Engineer: The binder covers a largely helical surface of the bacterial nitrogenase-stabilizing protein NifW, where hydrophobic side chains lie among charged ones, along with a loop and a short helix near the C-terminus.

The target sequence is: MVAEKTFTEFTKLTDAEDFLKFFNIDYDATFVNVNRLHILKQFSLLIQEVDKVFPDVSETEKLEKYQLALTEAYELFKTSSPLETKLFKVFQEPPKNIVLLDDLVKEAGV

The starting minibinder, with 90 residues in three helices, is: SNKKDDKKEQEKKDRRLIKALLFFARRMKRKLKKKIKKNSTHLLKLILQMFEYFEKMLKKAAKKNSIKGLEGMAQYMVFLGKKLERNVLN

Predicted starting complex, target first:
Amino acid sequence: MVAEKTFTEFTKLTDAEDFLKFFNIDYDATFVNVNRLHILKQFSLLIQEVDKVFPDVSETEKLEKYQLALTEAYELFKTSSPLETKLFKVFQEPPKNIVLLDDLVKEAGV
Amino acid sequence: SNKKDDKKEQEKKDRRLIKALLFFARRMKRKLKKKIKKNSTHLLKLILQMFEYFEKMLKKAAKKNSIKGLEGMAQYMVFLGKKLERNVLN
């Protein structure tokens, strides 16, 4: 839990271990040492997506979503799950699309 | 056309778009919940929260008959949802 932790404290963190400790995520130190750059890269991508979707939620709510993002970024490389790999690939390419909404209205028949 | 008629026409267009977006968001939530039952990940849970929030905002927009301020979120969520349907969700 991050009950006493603030967004300001979060913004000062730099190392993977600092983020994991901040969010109270149990981790294997050797694994993090080997994989830190990949974990941090995936974490960074996921929190950018969180910020796009949740611009108006409280800082506490945003940190809760960041905790989920970091937990998943950490687990991605431990489990080698095909599902998790496919999920992360959905977020790795930035969206470049512009006009999908008219198509959606036509598809819905409204 | 007069300005009152133009406003009503824009509200009709927005209502249609909001209905389509609500249908899409609810379909995505159903598919995500089914996927989470079979194989839960923290990322799937986060994505479900994204669609729950999107539906909440769409319900507010429906009360106003206006999509104003949600166009960017809607484009992003539709893009994300269609990409998920293609690559992750059956």

Analyst: All structures and outcomes here are computed, so they describe the quality of a predicted interface and rest on no experiment.

Engineer: What does asparagine 39 to arginine do, in the loop after the binder's first helix?

Analyst: Predicted affinity is about the same. Arginine keeps the contact with target Leu83 and adds a hydrogen bond to target Ser81, while binder His42 gains one to target Glu75. The starting design remains the incumbent, the best so far, on which each step builds.

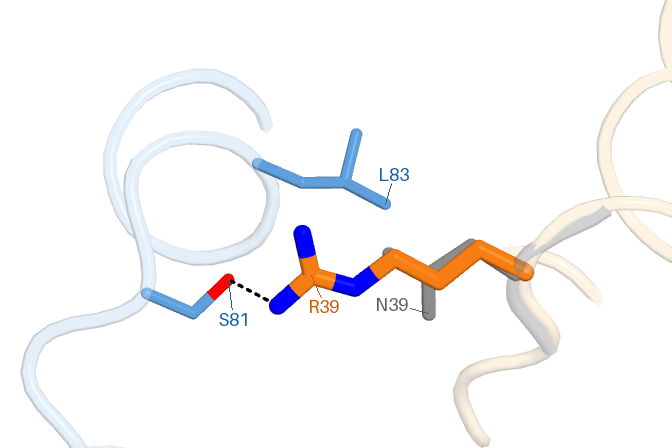
Asparagine 39 to arginine, with the old side chain gray, the new one orange, and target Ser81 and Leu83 blue. Each close-up shows one of several predicted models, with close polar atoms joined by dashes; only those that persist from model to model count as bonds in the text.

Engineer: And methionine 50 to isoleucine in helix 2, with leucine 80 to proline in helix 3?

Analyst: That is a poorer predicted binder, with no reliable bound arrangement. Binder Met50 had rested against target Glu49, Val50, Val53 and Phe54, and binder Leu80 against target Phe91. Proline may disrupt its helix, but neither substitution is isolated.

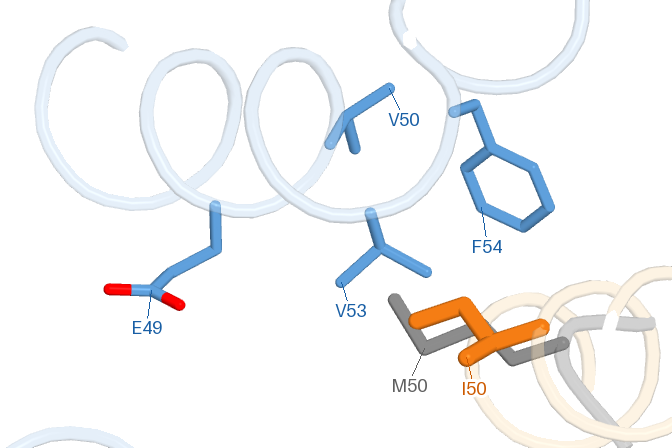
Methionine 50 to isoleucine, beside target Glu49, Val50, Val53 and Phe54.

Engineer: What about glutamine 75 to methionine, in helix 3?

Analyst: Predicted affinity holds level. Both side chains touch target Leu101, and the more hydrophobic one brings no evident advantage.

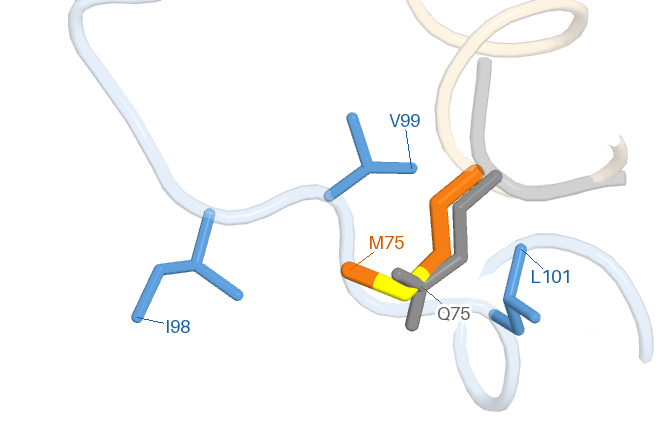
Glutamine 75 to methionine, near target Val99 and Leu101.

Engineer: Further along that helix, phenylalanine 79 to glutamine?

Analyst: Predicted affinity rises, and this becomes the incumbent. The ring lay against target Pro95, whereas glutamine meets target Val99 and hydrogen-bonds to the backbone of target Asn97. An amide plausibly suits this loop because its backbone offers polar partners.

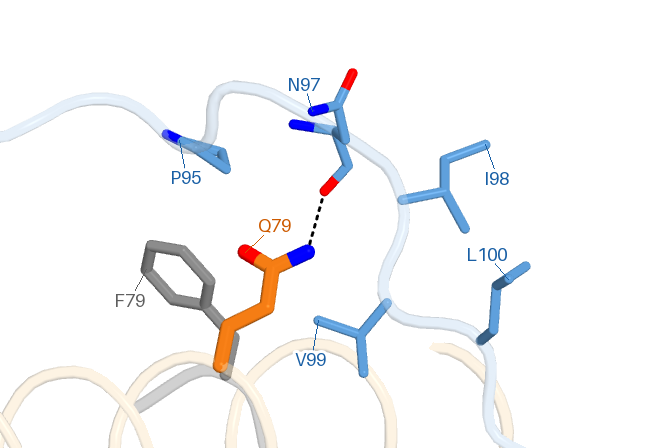
Phenylalanine 79 to glutamine, with target Pro95, Asn97 and Val99.

Engineer: How does asparagine 39 to arginine fare on this new incumbent?

Analyst: It is about as good a predicted binder. Either residue simply touches target Leu83, and the incumbent keeps asparagine.

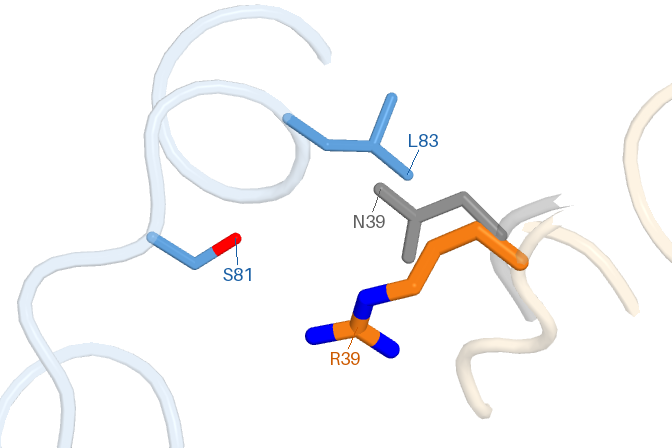
Asparagine 39 to arginine, beside target Ser81 and Leu83.

Engineer: What happens with tyrosine 53 to isoleucine, in helix 2?

Analyst: Predicted affinity falls sharply. The binder's tyrosine spanned target Val53, Phe54 and Val57, and with isoleucine the binder cannot be placed confidently. A shorter, branched side chain probably cannot cover that hydrophobic patch as a broad ring does.

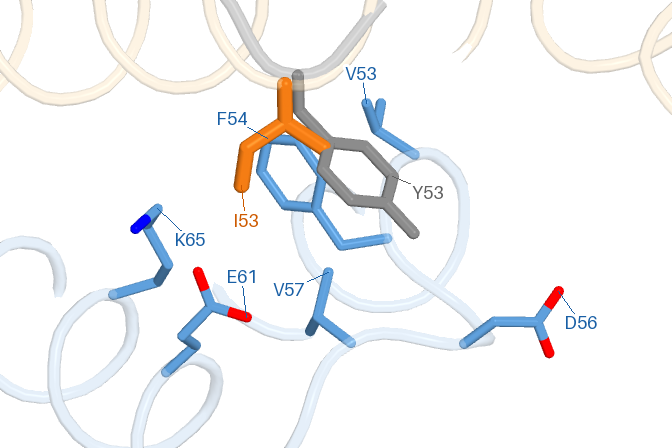
Tyrosine 53 to isoleucine, facing target Val53, Phe54 and Val57.

Engineer: The next step is glutamine 75 to arginine. What follows?

Analyst: Little changes in predicted affinity. Arginine still touches target Leu101 but lacks the glutamine's bond to the backbone of target Val99. Binder Gln79 also trades its bond to target Asn97 for contact with target Pro95, so that bond seems dispensable here. The incumbent stays.

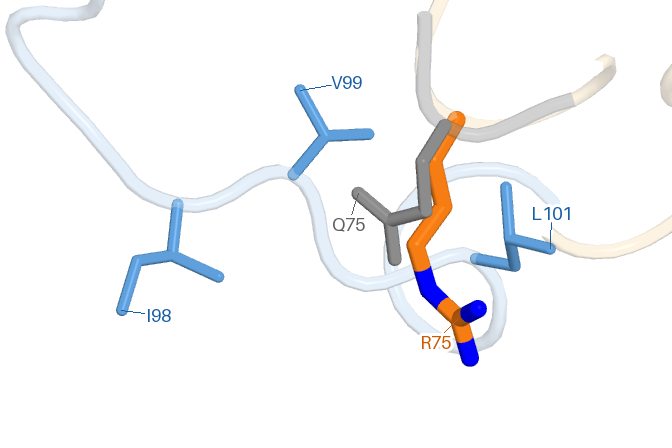
Glutamine 75 to arginine, near target Val99 and Leu101.

Engineer: And phenylalanine 24 to isoleucine, in helix 1?

Analyst: The result is a comparable predicted binder and is not carried forward. Both residues meet target Leu104. Nearby changes may offset one another: binder Arg27 gains a salt bridge to target Glu107, for instance, while binder Leu21 leaves target Leu104.

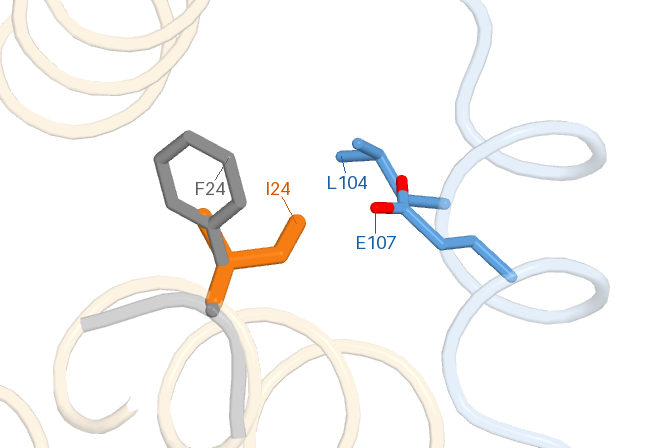
Phenylalanine 24 to isoleucine, with target Leu104 and Glu107.

Engineer: What about histidine 42 to phenylalanine, at the start of helix 2, with leucine 84 to glutamate in helix 3?

Analyst: The pair makes a far poorer predicted binder, without a dependable model of the complex. Binder His42 had contacted target Leu68, Thr71 and Glu72, and binder Leu84 target Val90. The larger ring might crowd its site, or the new charge might be costly beside valine; the two cannot be separated.

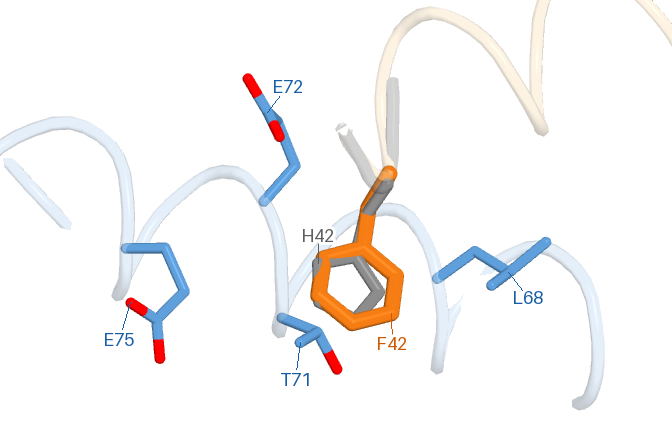
Histidine 42 to phenylalanine, beside target Leu68, Thr71 and Glu72.

Engineer: How about leucine 46 to glycine, in helix 2?

Analyst: There is a large fall in predicted affinity, and the binder's placement becomes uncertain. Its leucine had nestled against target Val50 and Lys65. Glycine removes that side chain and tends to loosen helices, and both effects could matter.

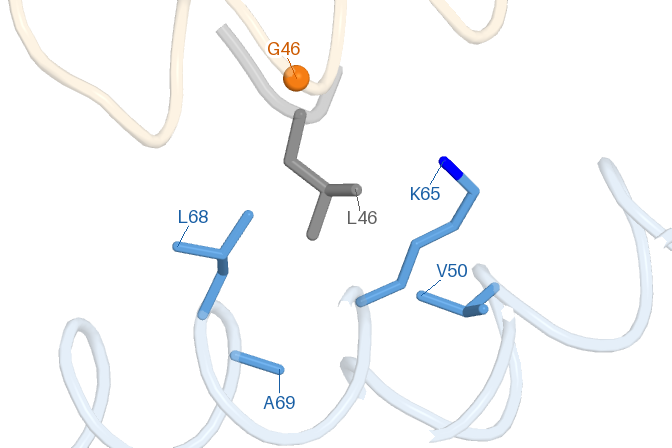
Leucine 46 to glycine, facing target Val50, Lys65 and Leu68.

Engineer: In the loop before helix 2, threonine 41 to tyrosine?

Analyst: Predicted affinity is essentially unchanged, so the incumbent stands. Tyrosine retains contact with target Leu83 and Glu84 and adds a hydrogen bond to target Ser81, which may merely replace a bond to water.

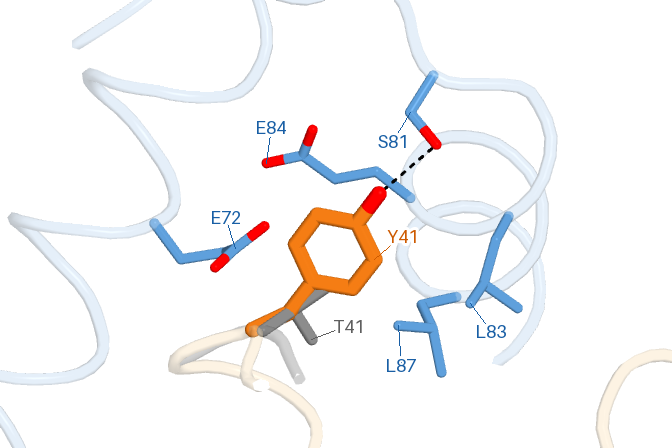
Threonine 41 to tyrosine, near target Ser81, Leu83 and Glu84.

Engineer: What of asparagine 39 to arginine together with methionine 57 to lysine, in helix 2?

Analyst: This is a better predicted binder, and both substitutions are carried forward. Binder Met57 had no consistent partner, whereas lysine forms a salt bridge with target Asp56. Binder Arg39 bonds to target Ser81 and still touches target Leu83. Since arginine alone made little difference on the same incumbent, the lysine likely supplies the gain, on its own or in combination.

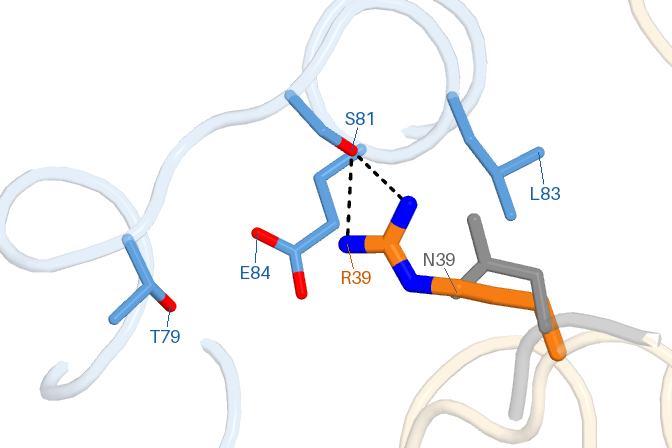
Asparagine 39 to arginine, with target Ser81, Leu83 and Glu84.

Engineer: And leucine 17 to asparagine, in helix 1?

Analyst: Predicted affinity stays roughly where it was, and leucine remains. Asparagine keeps the contacts with target Leu101 and Val105 and adds a hydrogen bond to target Asp102. Elsewhere the helix gains contact with target Ala108, while binder Arg16 and Lys19 no longer rest against target Val110, perhaps an even trade.

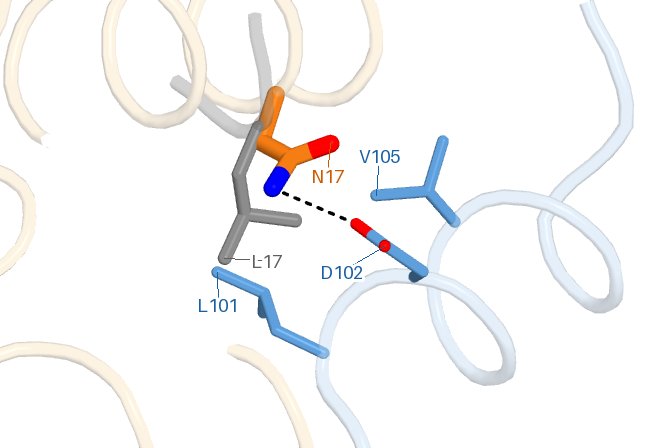
Leucine 17 to asparagine, beside target Leu101, Asp102 and Val105.

Engineer: How does arginine 16 to tryptophan, in helix 1, fare with histidine 42 to lysine?

Analyst: Predicted affinity falls. Tryptophan still touches target Val110 but loses arginine's hydrogen bond to its backbone, and binder Lys19 leaves that valine. Binder Lys42 preserves histidine's contacts with target Leu68, Thr71 and Glu72. The visible losses lie in helix 1, but either substitution could be responsible.

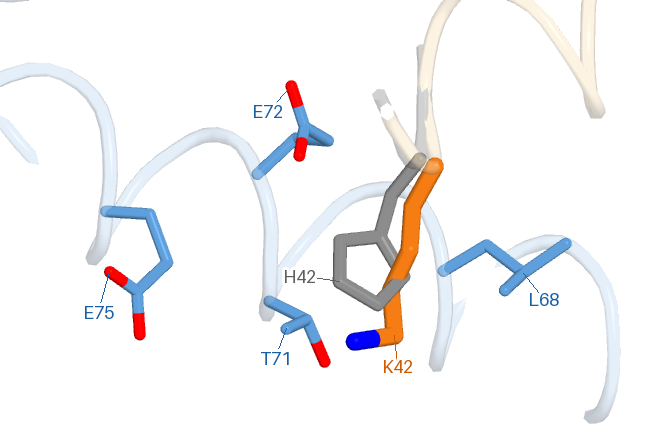
Histidine 42 to lysine, near target Leu68, Thr71 and Glu72.

Engineer: What does leucine 17 to valine give?

Analyst: A better predicted binder, and the new incumbent. Valine meets target Leu101 and Val105 as leucine did. Helix 1 gains contact with target Ala108, and binder Phe54 reaches target Val53. The smaller hydrophobic residue may fit more comfortably, but asparagine caused a similar shift in helix 1 without benefit, so the contacts do not fully explain the rise.

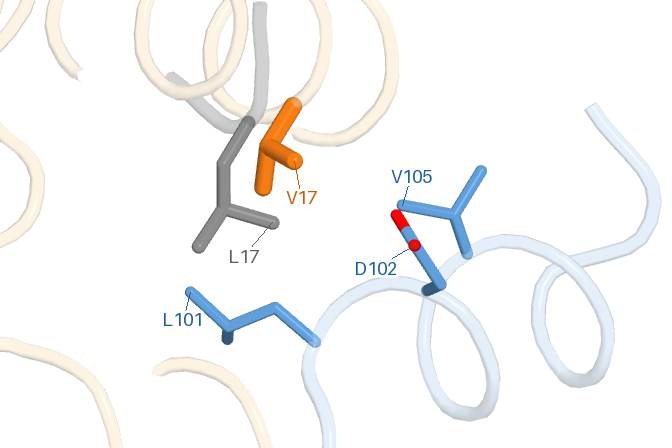
Leucine 17 to valine, facing target Leu101 and Val105.

Engineer: And lysine 83 to arginine, in helix 3?

Analyst: It makes a poorer predicted binder. Arginine keeps the charge and the bond to the backbone of target Glu93, and adds one to that of target Val90. However, it no longer lies along target Glu93, and binder Phe23, Phe54 and Gln75 lose contacts while Met50 and Met77 gain others. Its bulkier tip may shift the binder, though the cause is unclear.

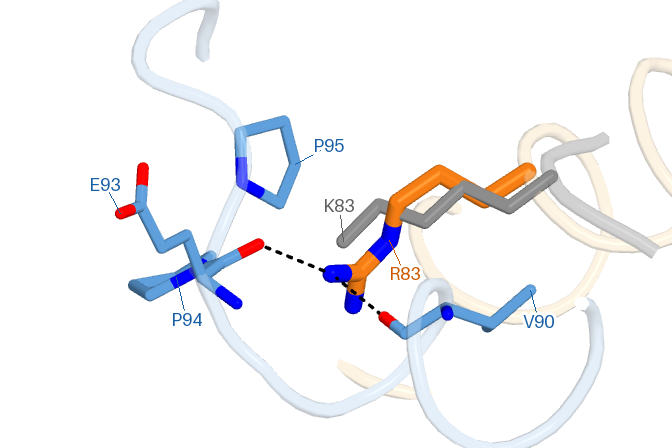
Lysine 83 to arginine, with target Val90 and Glu93.

Engineer: What about leucine 44 to tryptophan, early in helix 2?

Analyst: Predicted affinity falls steeply. Leucine touched target Leu87, and tryptophan reaches target Leu83 as well. Meanwhile, the backbone of binder His42 loses its hydrogen bond to target Glu72, and helix 1 leaves target Ala108. The large ring may wedge this end of helix 2 out of position.

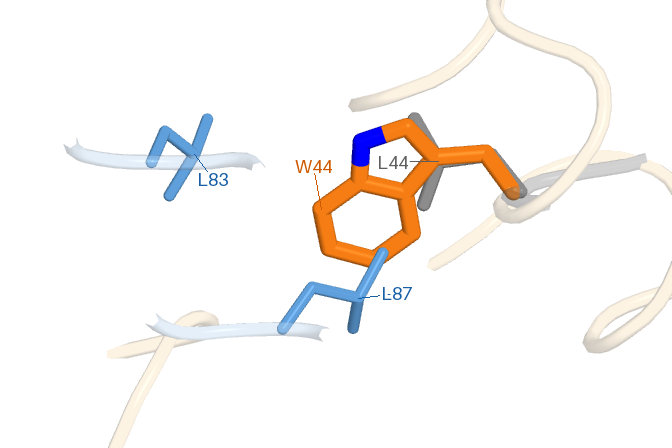
Leucine 44 to tryptophan, beside target Leu83 and Leu87.

Engineer: The next step is histidine 42 to alanine. How does it fare?

Analyst: Predicted affinity rises, and alanine joins the incumbent. It sits against target Leu68, Thr71 and Glu72, although histidine's backbone bond to that glutamate is gone. In helix 1, binder Arg16 and Lys19 regain target Val110 as contact with target Ala108 is lost. A small, helix-favoring residue may let helix 2 settle more snugly.

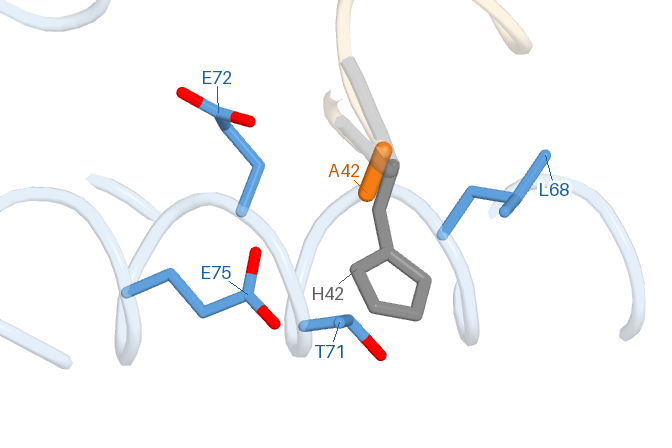
Histidine 42 to alanine, facing target Leu68, Thr71 and Glu72.

Engineer: And lysine 19 to methionine with glutamine 79 to methionine?

Analyst: Together they leave predicted affinity about level, and neither is kept. Binder Met19 loses lysine's contact with target Val110. Binder Met79 exchanges the bond to target Asn97 for contact with target Pro95 and Val99, so hydrophobic contact may stand in for the polar one.

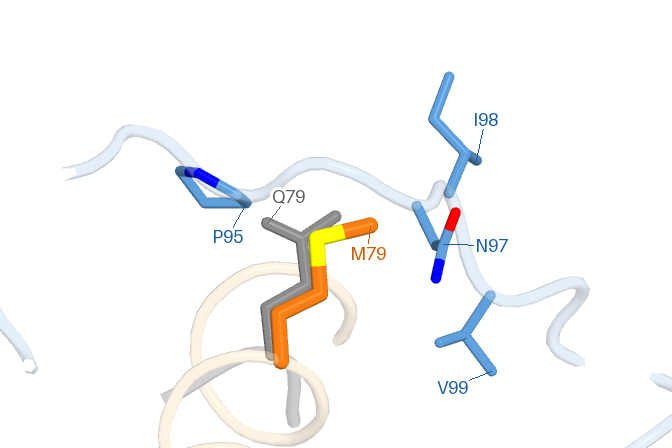
Glutamine 79 to methionine, near target Pro95, Asn97 and Val99.

Engineer: Which design is best overall?

Analyst: The incumbent with Val17, Arg39, Ala42, Lys57 and Gln79 is a far better predicted binder than the start. Its sequence is: SNKKDDKKEQEKKDRRVIKALLFFARRMKRKLKKKIKKRSTALLKLILQMFEYFEKKLKKAAKKNSIKGLEGMAQYMVQLGKKLERNVLN

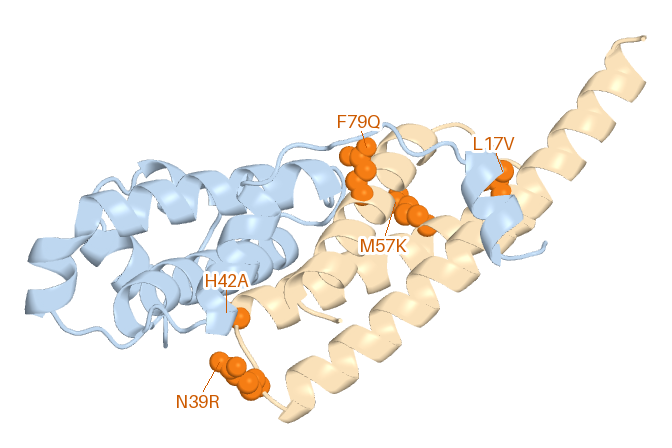
The final complex, with the target pale blue, the binder pale orange, and side chains that differ from the start as orange spheres.

Engineer: So what does this target want from a binder?

Analyst: The predictions favor a closely fitted hydrophobic face on helix 2. That means an aromatic ring at binder position 53 over target Val53, Phe54 and Val57, leucine at 46 against target Val50, leucine at 44 against target Leu87, and a small alanine at 42.

Around that face, they favor a compact valine at binder position 17, lysine at 57 opposite target Asp56, and lysine over arginine at 83. Position 79 prefers glutamine to phenylalanine beside the target's loop, and flexible methionine may serve too. Binder positions 24, 39, 41 and 75 tolerate the alternatives tried, and an added hydrogen bond does not by itself promise higher predicted affinity.

The predictions argue most strongly against glycine at 46, isoleucine at 53 and tryptophan at 44. Proline at 80 and glutamate at 84, facing target Phe91 and Val90, also look best avoided, though each appears only alongside another substitution.